# A minibinder for the C-terminal domain of an elongation factor

Our target is a Flavobacteriaceae protein containing a translation elongation factor EFTu/EF1A C-terminal domain: MENKPHFTALLTYLNEEESGKSTPYLNGTRAGFLFSYQNKIVFGNKNFTEQDLVYPSDIVKTEITLFTNIATLNKIYVGLDFDFFEGDVLIGKGIITKLLDSDFVAE

We start from this 75-residue binder: MKYSIKDLAFILGPALRYLHGPGEFYDGFPDKSKEEVLKLLEKARSAAEKGEFEDFDNEEARELADIYLEKVKNQ

A model of the two together, with the target as the first chain:
């Protein structure tokens, strides 16, 4: 049972000083996403399309699948910015670059 | 001239800082004027129109530049 990713995003990872982490980040991990229009975290998975590891300060294009309902999915749009977290630790910032699920497209 | 995904991120970051103002997750970006941000976004849009992004989709980059140009102009 394969879930289609909901969107791609441009992710900018915090540097070592900002995050406190000097080791690479693994692909396919769960993250919390805080979209700029709200104060509630939405959980999901990230899949780096071009590499297996991401290092602090890296910038990467990523496919994201949110664990959420259609009401939340209808609020996202290209250019929407967000923070992302692993646990309660801020890891980086992102911007939605493309919506991949046709159910998001109005009309 | 060759552009990268990193160049795109470093243009969009200051734009986000301009739009959101000083705050916890945008304080790490340079504080640029409206005019400076618009110049960067226009440069990114032009680069994307010419296909100059090597490691990022040029149509996606152009779309983002257009969106952020409109957001910044309306601020």
């Amino acid at each position: 049972m394969e879930n289609k990713p909901h969107f791609t995003a441009l992710l900018t990872y915090l540097n070592e000083e900002e995050s406190g982490k000097s080791t690479p980040y693994l692909n396919g991990t769960r993250a919390g996403f805080l979209f700029s229009y709200q104060n509630k975290i939405v959980f999901g998975n990230k899949n780096f399309t071009e590499q297996d590891l991401v290092y602090p300060s890296d910038i990467v294009k990523t496919e994201i699948t949110l664990f959420t309902n259609i009401a939340t999915l209808n609020k996202i749009y290209v250019g929407l910015d967000f923070d992302f977290f692993e646990g309660d630790v801020l890891i980086g910032k992102g911007i939605i670059t493309k919506l991949l699920d046709s159910d998001f497209v109005a009309e | 001239m060759k552009y990268s995904i990193k160049d795109l991120a470093f243009i969009l970051g200051p734009a986000l800082r301009y739009l959101h103002g000083p705050g916890e997750f945008y304080d790490g970006f340079p504080d640029k004027s409206k005019e400076e941000v618009l110049k960067l976004l226009e440069k990114a849009r032009s680069a994307a129109e010419k296909g100059e992004f090597e490691d990022f989709d040029n149509e996606e980059a152009r779309e983002l530049a257009d969106i952020y140009l409109e957001k910044v102009k309306n601020q």

The site is built mostly from strands. Binder helix 1 runs across the target's Leu10, Ile59, Ile95 and Asp81, and the following loop reaches target Lys93. Helix 3 lies against the target's Val78, Gly79 and Thr97, and near Lys61.

All the structures and effects we discuss come from computation, with nothing measured at the bench. Mutations are always in the binder, and each variant is compared with the baseline, the best design so far.

## The flanks and centre of the interface

We begin with p.His20Asn, p.Val37Leu and p.Phe56Leu together, and predicted affinity decreases. Asn20 hardly reaches target Asp81, to which the histidine was hydrogen-bonded. Leu56 keeps the phenylalanine's contact with target Lys61 but loses Thr97, while position 37 stays off the interface. Either loss could matter, so we cannot blame a single mutation.

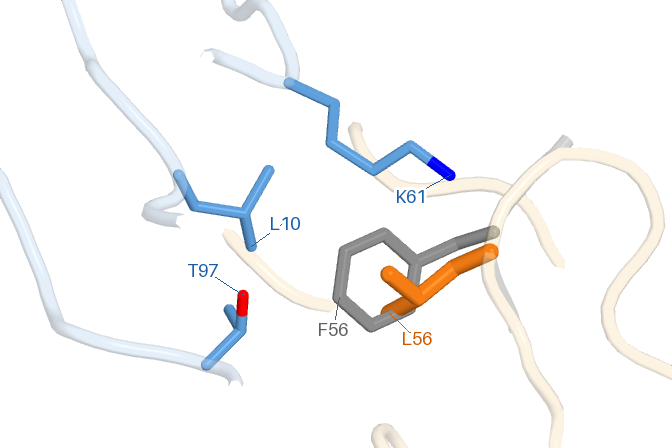
Here is p.Phe56Leu near target Leu10, Lys61 and Thr97, with the old side chain gray, the new one orange and the target's residues blue. Throughout, dashed lines are the polar contacts of just the one model drawn; the text follows the consensus of the predictions, so the two can differ.

Combine p.Leu8Lys, p.Leu12Ile and p.Tyr68Glu, and predicted affinity is far lower. The model no longer places the binder reliably, so we have only the old contacts to consider. Leu8 rested on target Leu10 and Leu12 on target Ile95, while Tyr68 covered target Gly79 and Ile95 and hydrogen-bonded to the Gly79 backbone. Putting charges on these nonpolar surfaces is a plausible cause.

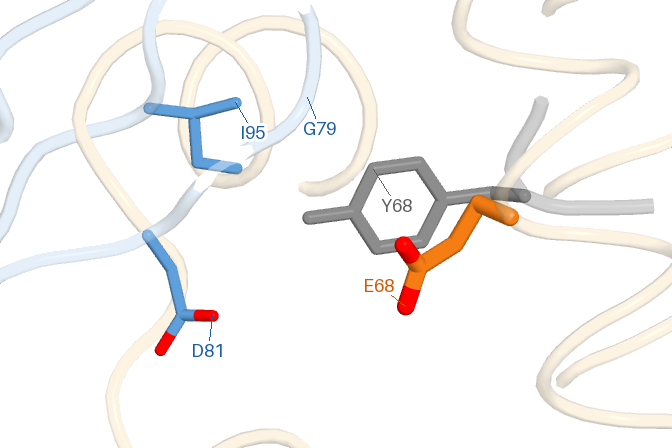
The p.Tyr68Glu mutation is laid onto the earlier design's pose, beside target Gly79, Asp81 and Ile95.

## Helix 1 and the surface around target Ile59

The mutation p.Ile5Lys is predicted to be harmless. Isoleucine lies against target Leu10, Ile59, Val60 and Lys61. Lysine keeps Leu10 and Ile59 and adds a salt bridge to target Glu50, which may offset the packing it gives up. We keep the isoleucine.

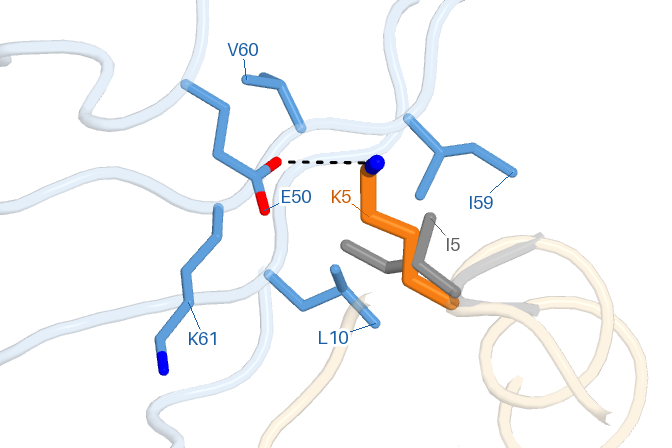
We see p.Ile5Lys among target Leu10, Glu50, Ile59, Val60 and Lys61.

Next door, p.Lys6Arg is expected to give a stronger binder. Both side chains pack against target Ile59, but arginine's guanidinium group offers more hydrogen-bond donors, and the residue now bonds to the backbone of target Ser57. That added bond probably explains the gain. Arg6 joins the baseline.

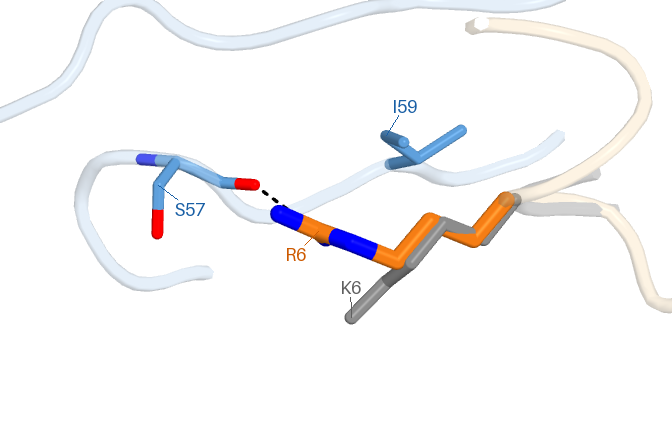
This is p.Lys6Arg beside target Ser57 and Ile59.

## Helix 3 and the loop after helix 1

With p.Tyr68Val, predicted affinity decreases sharply. Valine has no hydroxyl to bond with the backbone of target Gly79, and it only grazes target Ile95. Binder Leu12 also loses Ile95. New contacts, from binder Leu64 to target Ile95 and binder Phe29 to target Thr12, apparently cannot replace the tyrosine.

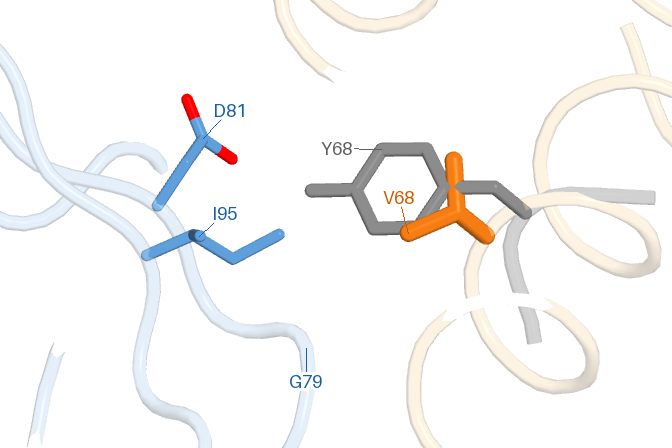
The view shows p.Tyr68Val with target Gly79, Asp81 and Ile95.

In the loop, p.Tyr26Arg leaves predicted affinity about where it was. In the current baseline, the tyrosine lies against target Leu14 and Lys93. Arginine keeps Leu14 and exchanges Lys93 for Glu18, which suggests some tolerance for another long side chain. Tyr26 stays.

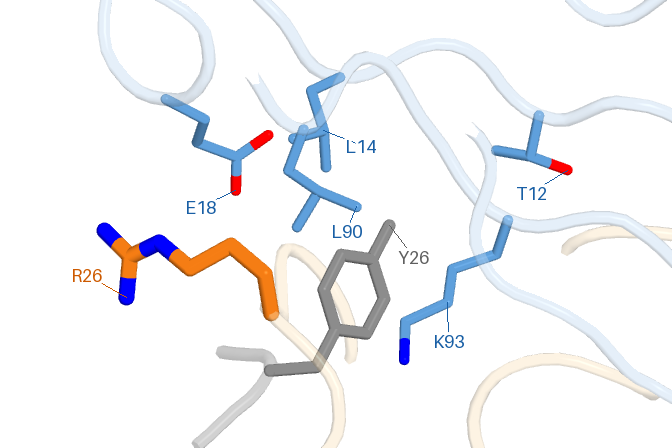
Target Thr12, Leu14, Glu18, Leu90 and Lys93 surround p.Tyr26Arg.

Back on helix 3, p.Lys71Arg is predicted to be neutral. Lysine only brushes target Tyr77 and Gly79, whereas arginine hydrogen-bonds to the Gly79 backbone, and binder Phe25 settles against target Lys93. The contacts look richer and do not explain the flat result. The baseline is unchanged.

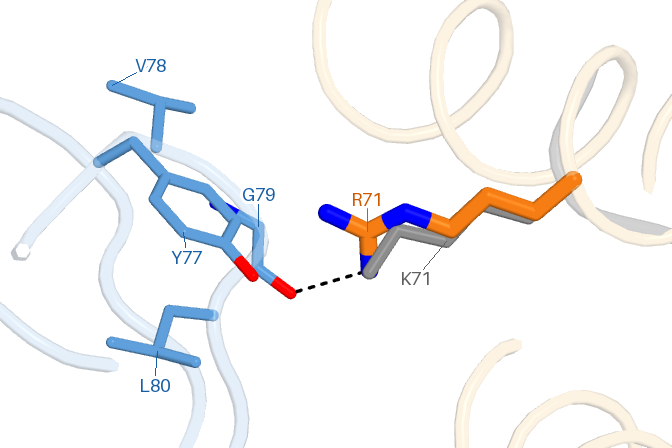
Here p.Lys71Arg sits beside target Tyr77, Val78, Gly79 and Leu80.

Predicted affinity also holds steady with p.Arg62Lys. Neither side chain has a lasting contact with the target, and the charge is conserved. Elsewhere, binder Ile5 picks up target Lys61 and binder Phe29 picks up target Thr12, without evident benefit. We retain Arg62.

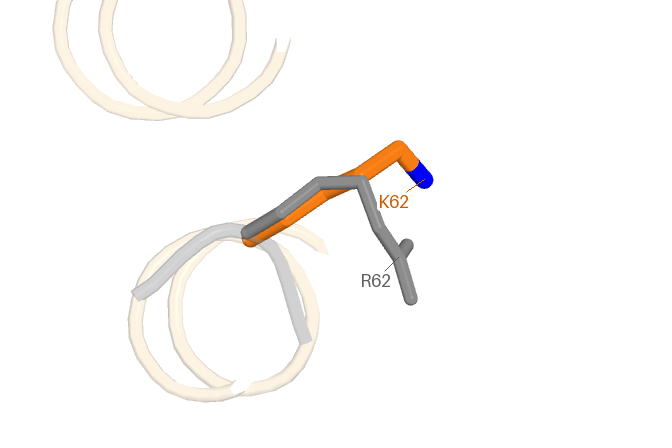
This view of p.Arg62Lys has no target residue close enough to draw.

## Along helix 1 toward target Asp81

When p.Ile5Lys comes up again, now alongside Arg6, it is again predicted to be harmless. Lysine keeps target Leu10 and Ile59, gives up Val60 and forms the salt bridge with Glu50. The trade still looks even, and Ile5 remains.

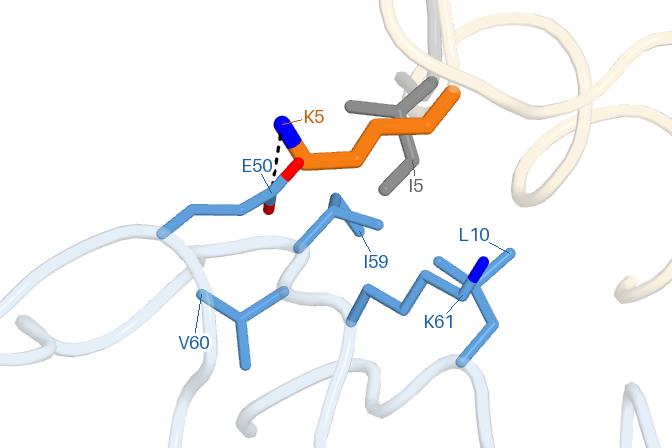
Target Leu10, Glu50, Ile59, Val60 and Lys61 frame p.Ile5Lys.

For p.Gly13Leu, p.His20Arg and p.Lys71Arg together, predicted affinity is higher. Leu13 packs against target Thr12 and Lys93, where glycine had no side chain to offer. Arg20 turns the hydrogen bond with target Asp81 into a salt bridge, and Arg71 both touches target Gly79 and bonds to its backbone. In the loop, binder Phe25 gains target Lys93 and binder Tyr26 gains target Leu90.

Since p.Lys71Arg alone was neutral, the other mutations probably contribute, but we cannot divide the credit. All three enter the baseline.

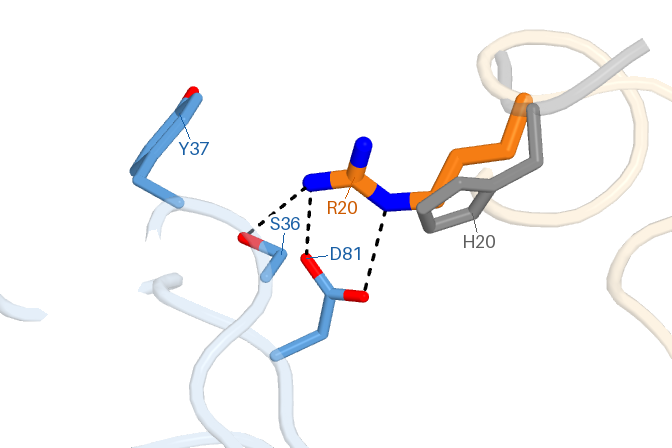
We see p.His20Arg near target Ser36, Tyr37 and Asp81.

## The loops and the face of helix 3

Reversing a charge with p.Glu24Lys makes little difference to predicted affinity. This loop position has no consistent target contact with either residue. Binder Tyr26 loses target Leu90, at no apparent cost, and we keep Glu24.

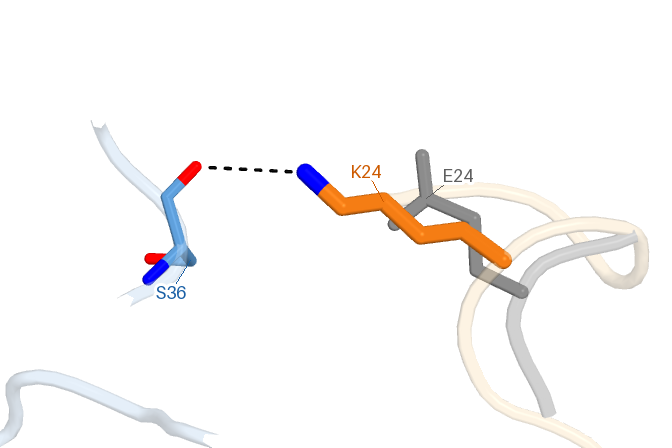
The p.Glu24Lys mutation appears with target Ser36.

The variant carrying p.Arg20Met, p.Phe56Tyr and p.Glu60Ile is expected to be a much weaker binder. Uncharged Met20 loses the salt bridge to target Asp81. Ile60 touches target Thr97, but gives up the glutamate's salt bridge to Lys61 and its contact with Lys98. Tyr56 no longer rests on target Lys61 and Thr97. Lost charge pairing and lost packing may both contribute.

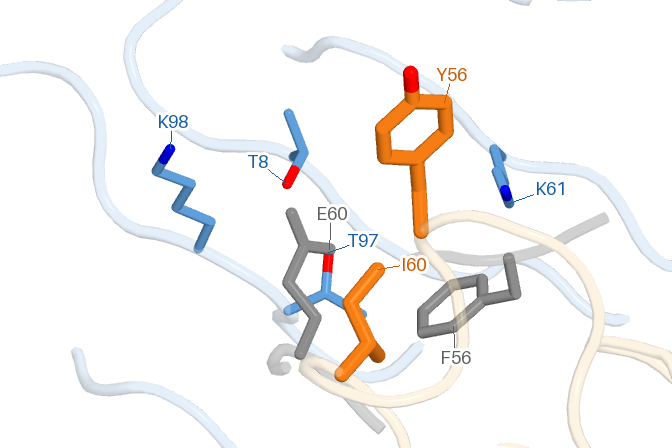
Here are p.Glu60Ile and p.Phe56Tyr with target Thr8, Lys61, Thr97 and Lys98.

We find p.Glu63Gln predicted to be harmless. Glutamine is close to glutamate in shape and leans on target Val78 just as before, so the charge seems dispensable. Glu63 stays in the baseline.

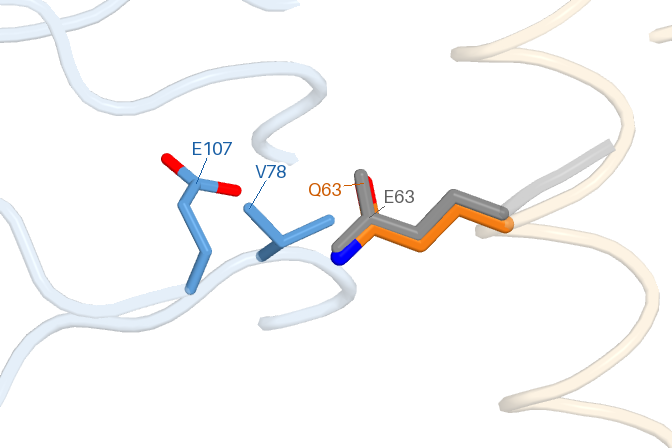
This is p.Glu63Gln near target Val78 and Glu107.

With p.Tyr68Arg, predicted affinity is much lower. Arginine preserves the hydrogen bond to the backbone of target Gly79 but loses the packing on Gly79 and Ile95. Helix 1 also sheds contacts with target Ile59, Val60 and Lys93. Taken with the valine result, this suggests that the position needs the tyrosine's broad ring, and that the hydrogen bond alone is not enough.

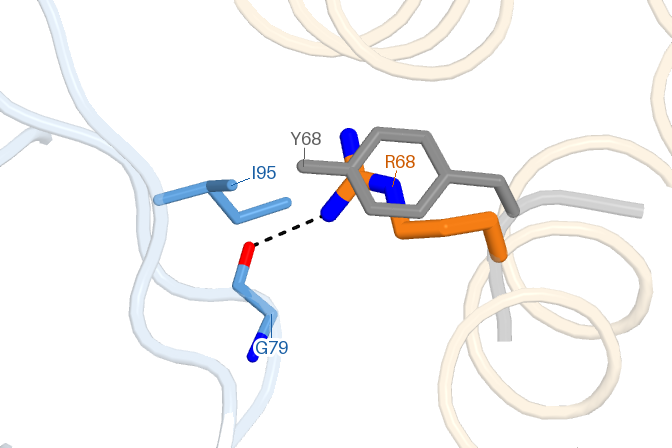
Target Gly79 and Ile95 are drawn beside p.Tyr68Arg.

## Helix 1 and the periphery

Together, p.Leu12Lys, p.Leu16Ile and p.Tyr26Leu are predicted to be very harmful. No dependable bound arrangement emerges. In the baseline, both leucines cover target Ile95, with Leu16 also touching target Asp81, while Tyr26 packs on target Leu14 and Leu90 and hydrogen-bonds to Asp83. A charge against Ile95 is a reasonable suspect, though this variant cannot single it out.

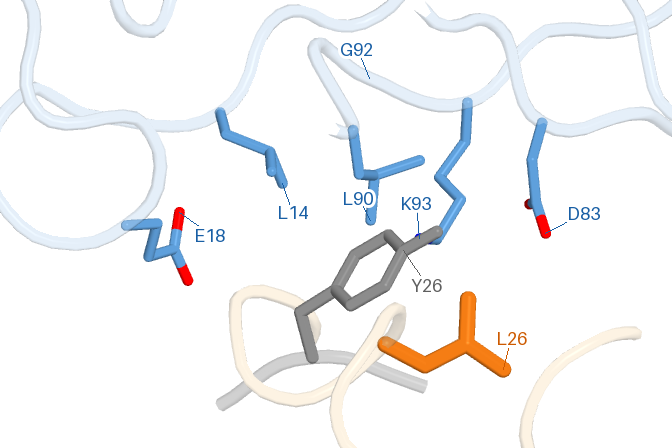
We see p.Tyr26Leu among target Leu14, Glu18, Asp83, Leu90, Gly92 and Lys93.

Predicted affinity decreases with p.Arg6Leu. Leucine still packs on target Ile59, but its side chain cannot hydrogen-bond to Ser57, and binder Phe10, Leu13 and Tyr26 each lose a contact. Lysine also lacked that bond, which supports the idea that it underlies arginine's advantage.

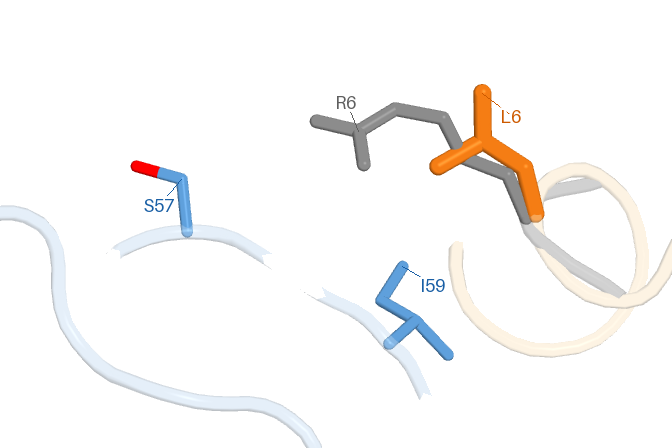
Here p.Arg6Leu lies beside target Ser57 and Ile59.

The combination of p.Glu24Lys, p.Glu54Val and p.Glu63Gln leaves predicted affinity essentially unchanged. Positions 24 and 54 make no stable target contact, Gln63 keeps target Val78, and binder Tyr26 again lets go of target Leu90. These acidic groups seem to contribute little, and the baseline stands.

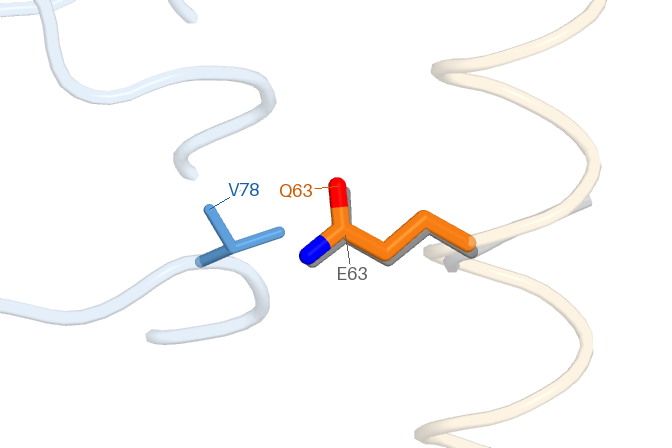
The view shows p.Glu63Gln against target Val78.

## What this target wants

The best design carries p.Lys6Arg, p.Gly13Leu, p.His20Arg and p.Lys71Arg. It has a confidently modelled interface and is expected to be a stronger binder than our starting point.

Its sequence is: MKYSIRDLAFILLPALRYLRGPGEFYDGFPDKSKEEVLKLLEKARSAAEKGEFEDFDNEEARELADIYLERVKNQ

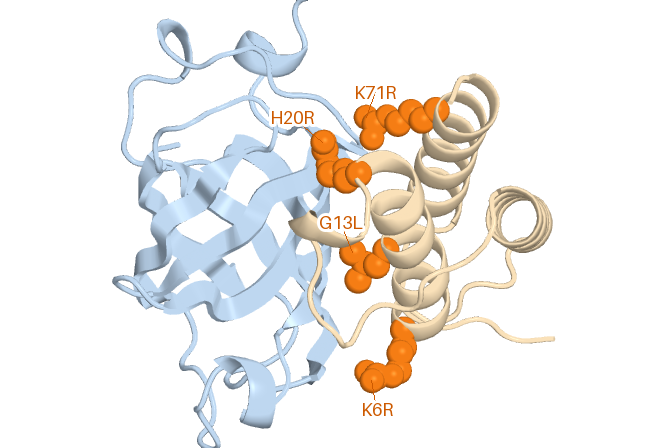
The whole complex shows the target in pale blue, the binder in pale orange and the side chains that differ from the start as orange spheres.

The predictions favor nonpolar cover over the target's Ile59 and Ile95, with polar contacts around it. The clearest preferences are binder Tyr68, whose ring covers target Gly79 and Ile95 while it bonds to the backbone, and binder Arg6, which reaches target Ser57.

From grouped mutations, and so less certainly, they favor leucines at binder positions 12, 13 and 16, and Phe56 against target Lys61 and Thr97. They also favor opposite charges facing target Asp81 and Lys61, supplied by binder Arg20 and Glu60. Binder Arg71 fits against target Gly79 but shows no benefit alone.

Binder positions 5, 24, 26, 54, 62 and 63 tolerate the substitutions seen in the neutral variants. What the predictions warn against is shrinking or charging position 68, giving up the backbone hydrogen bond at position 6, and combinations that strip away the salt bridges or put charge on the nonpolar patch at target Ile95.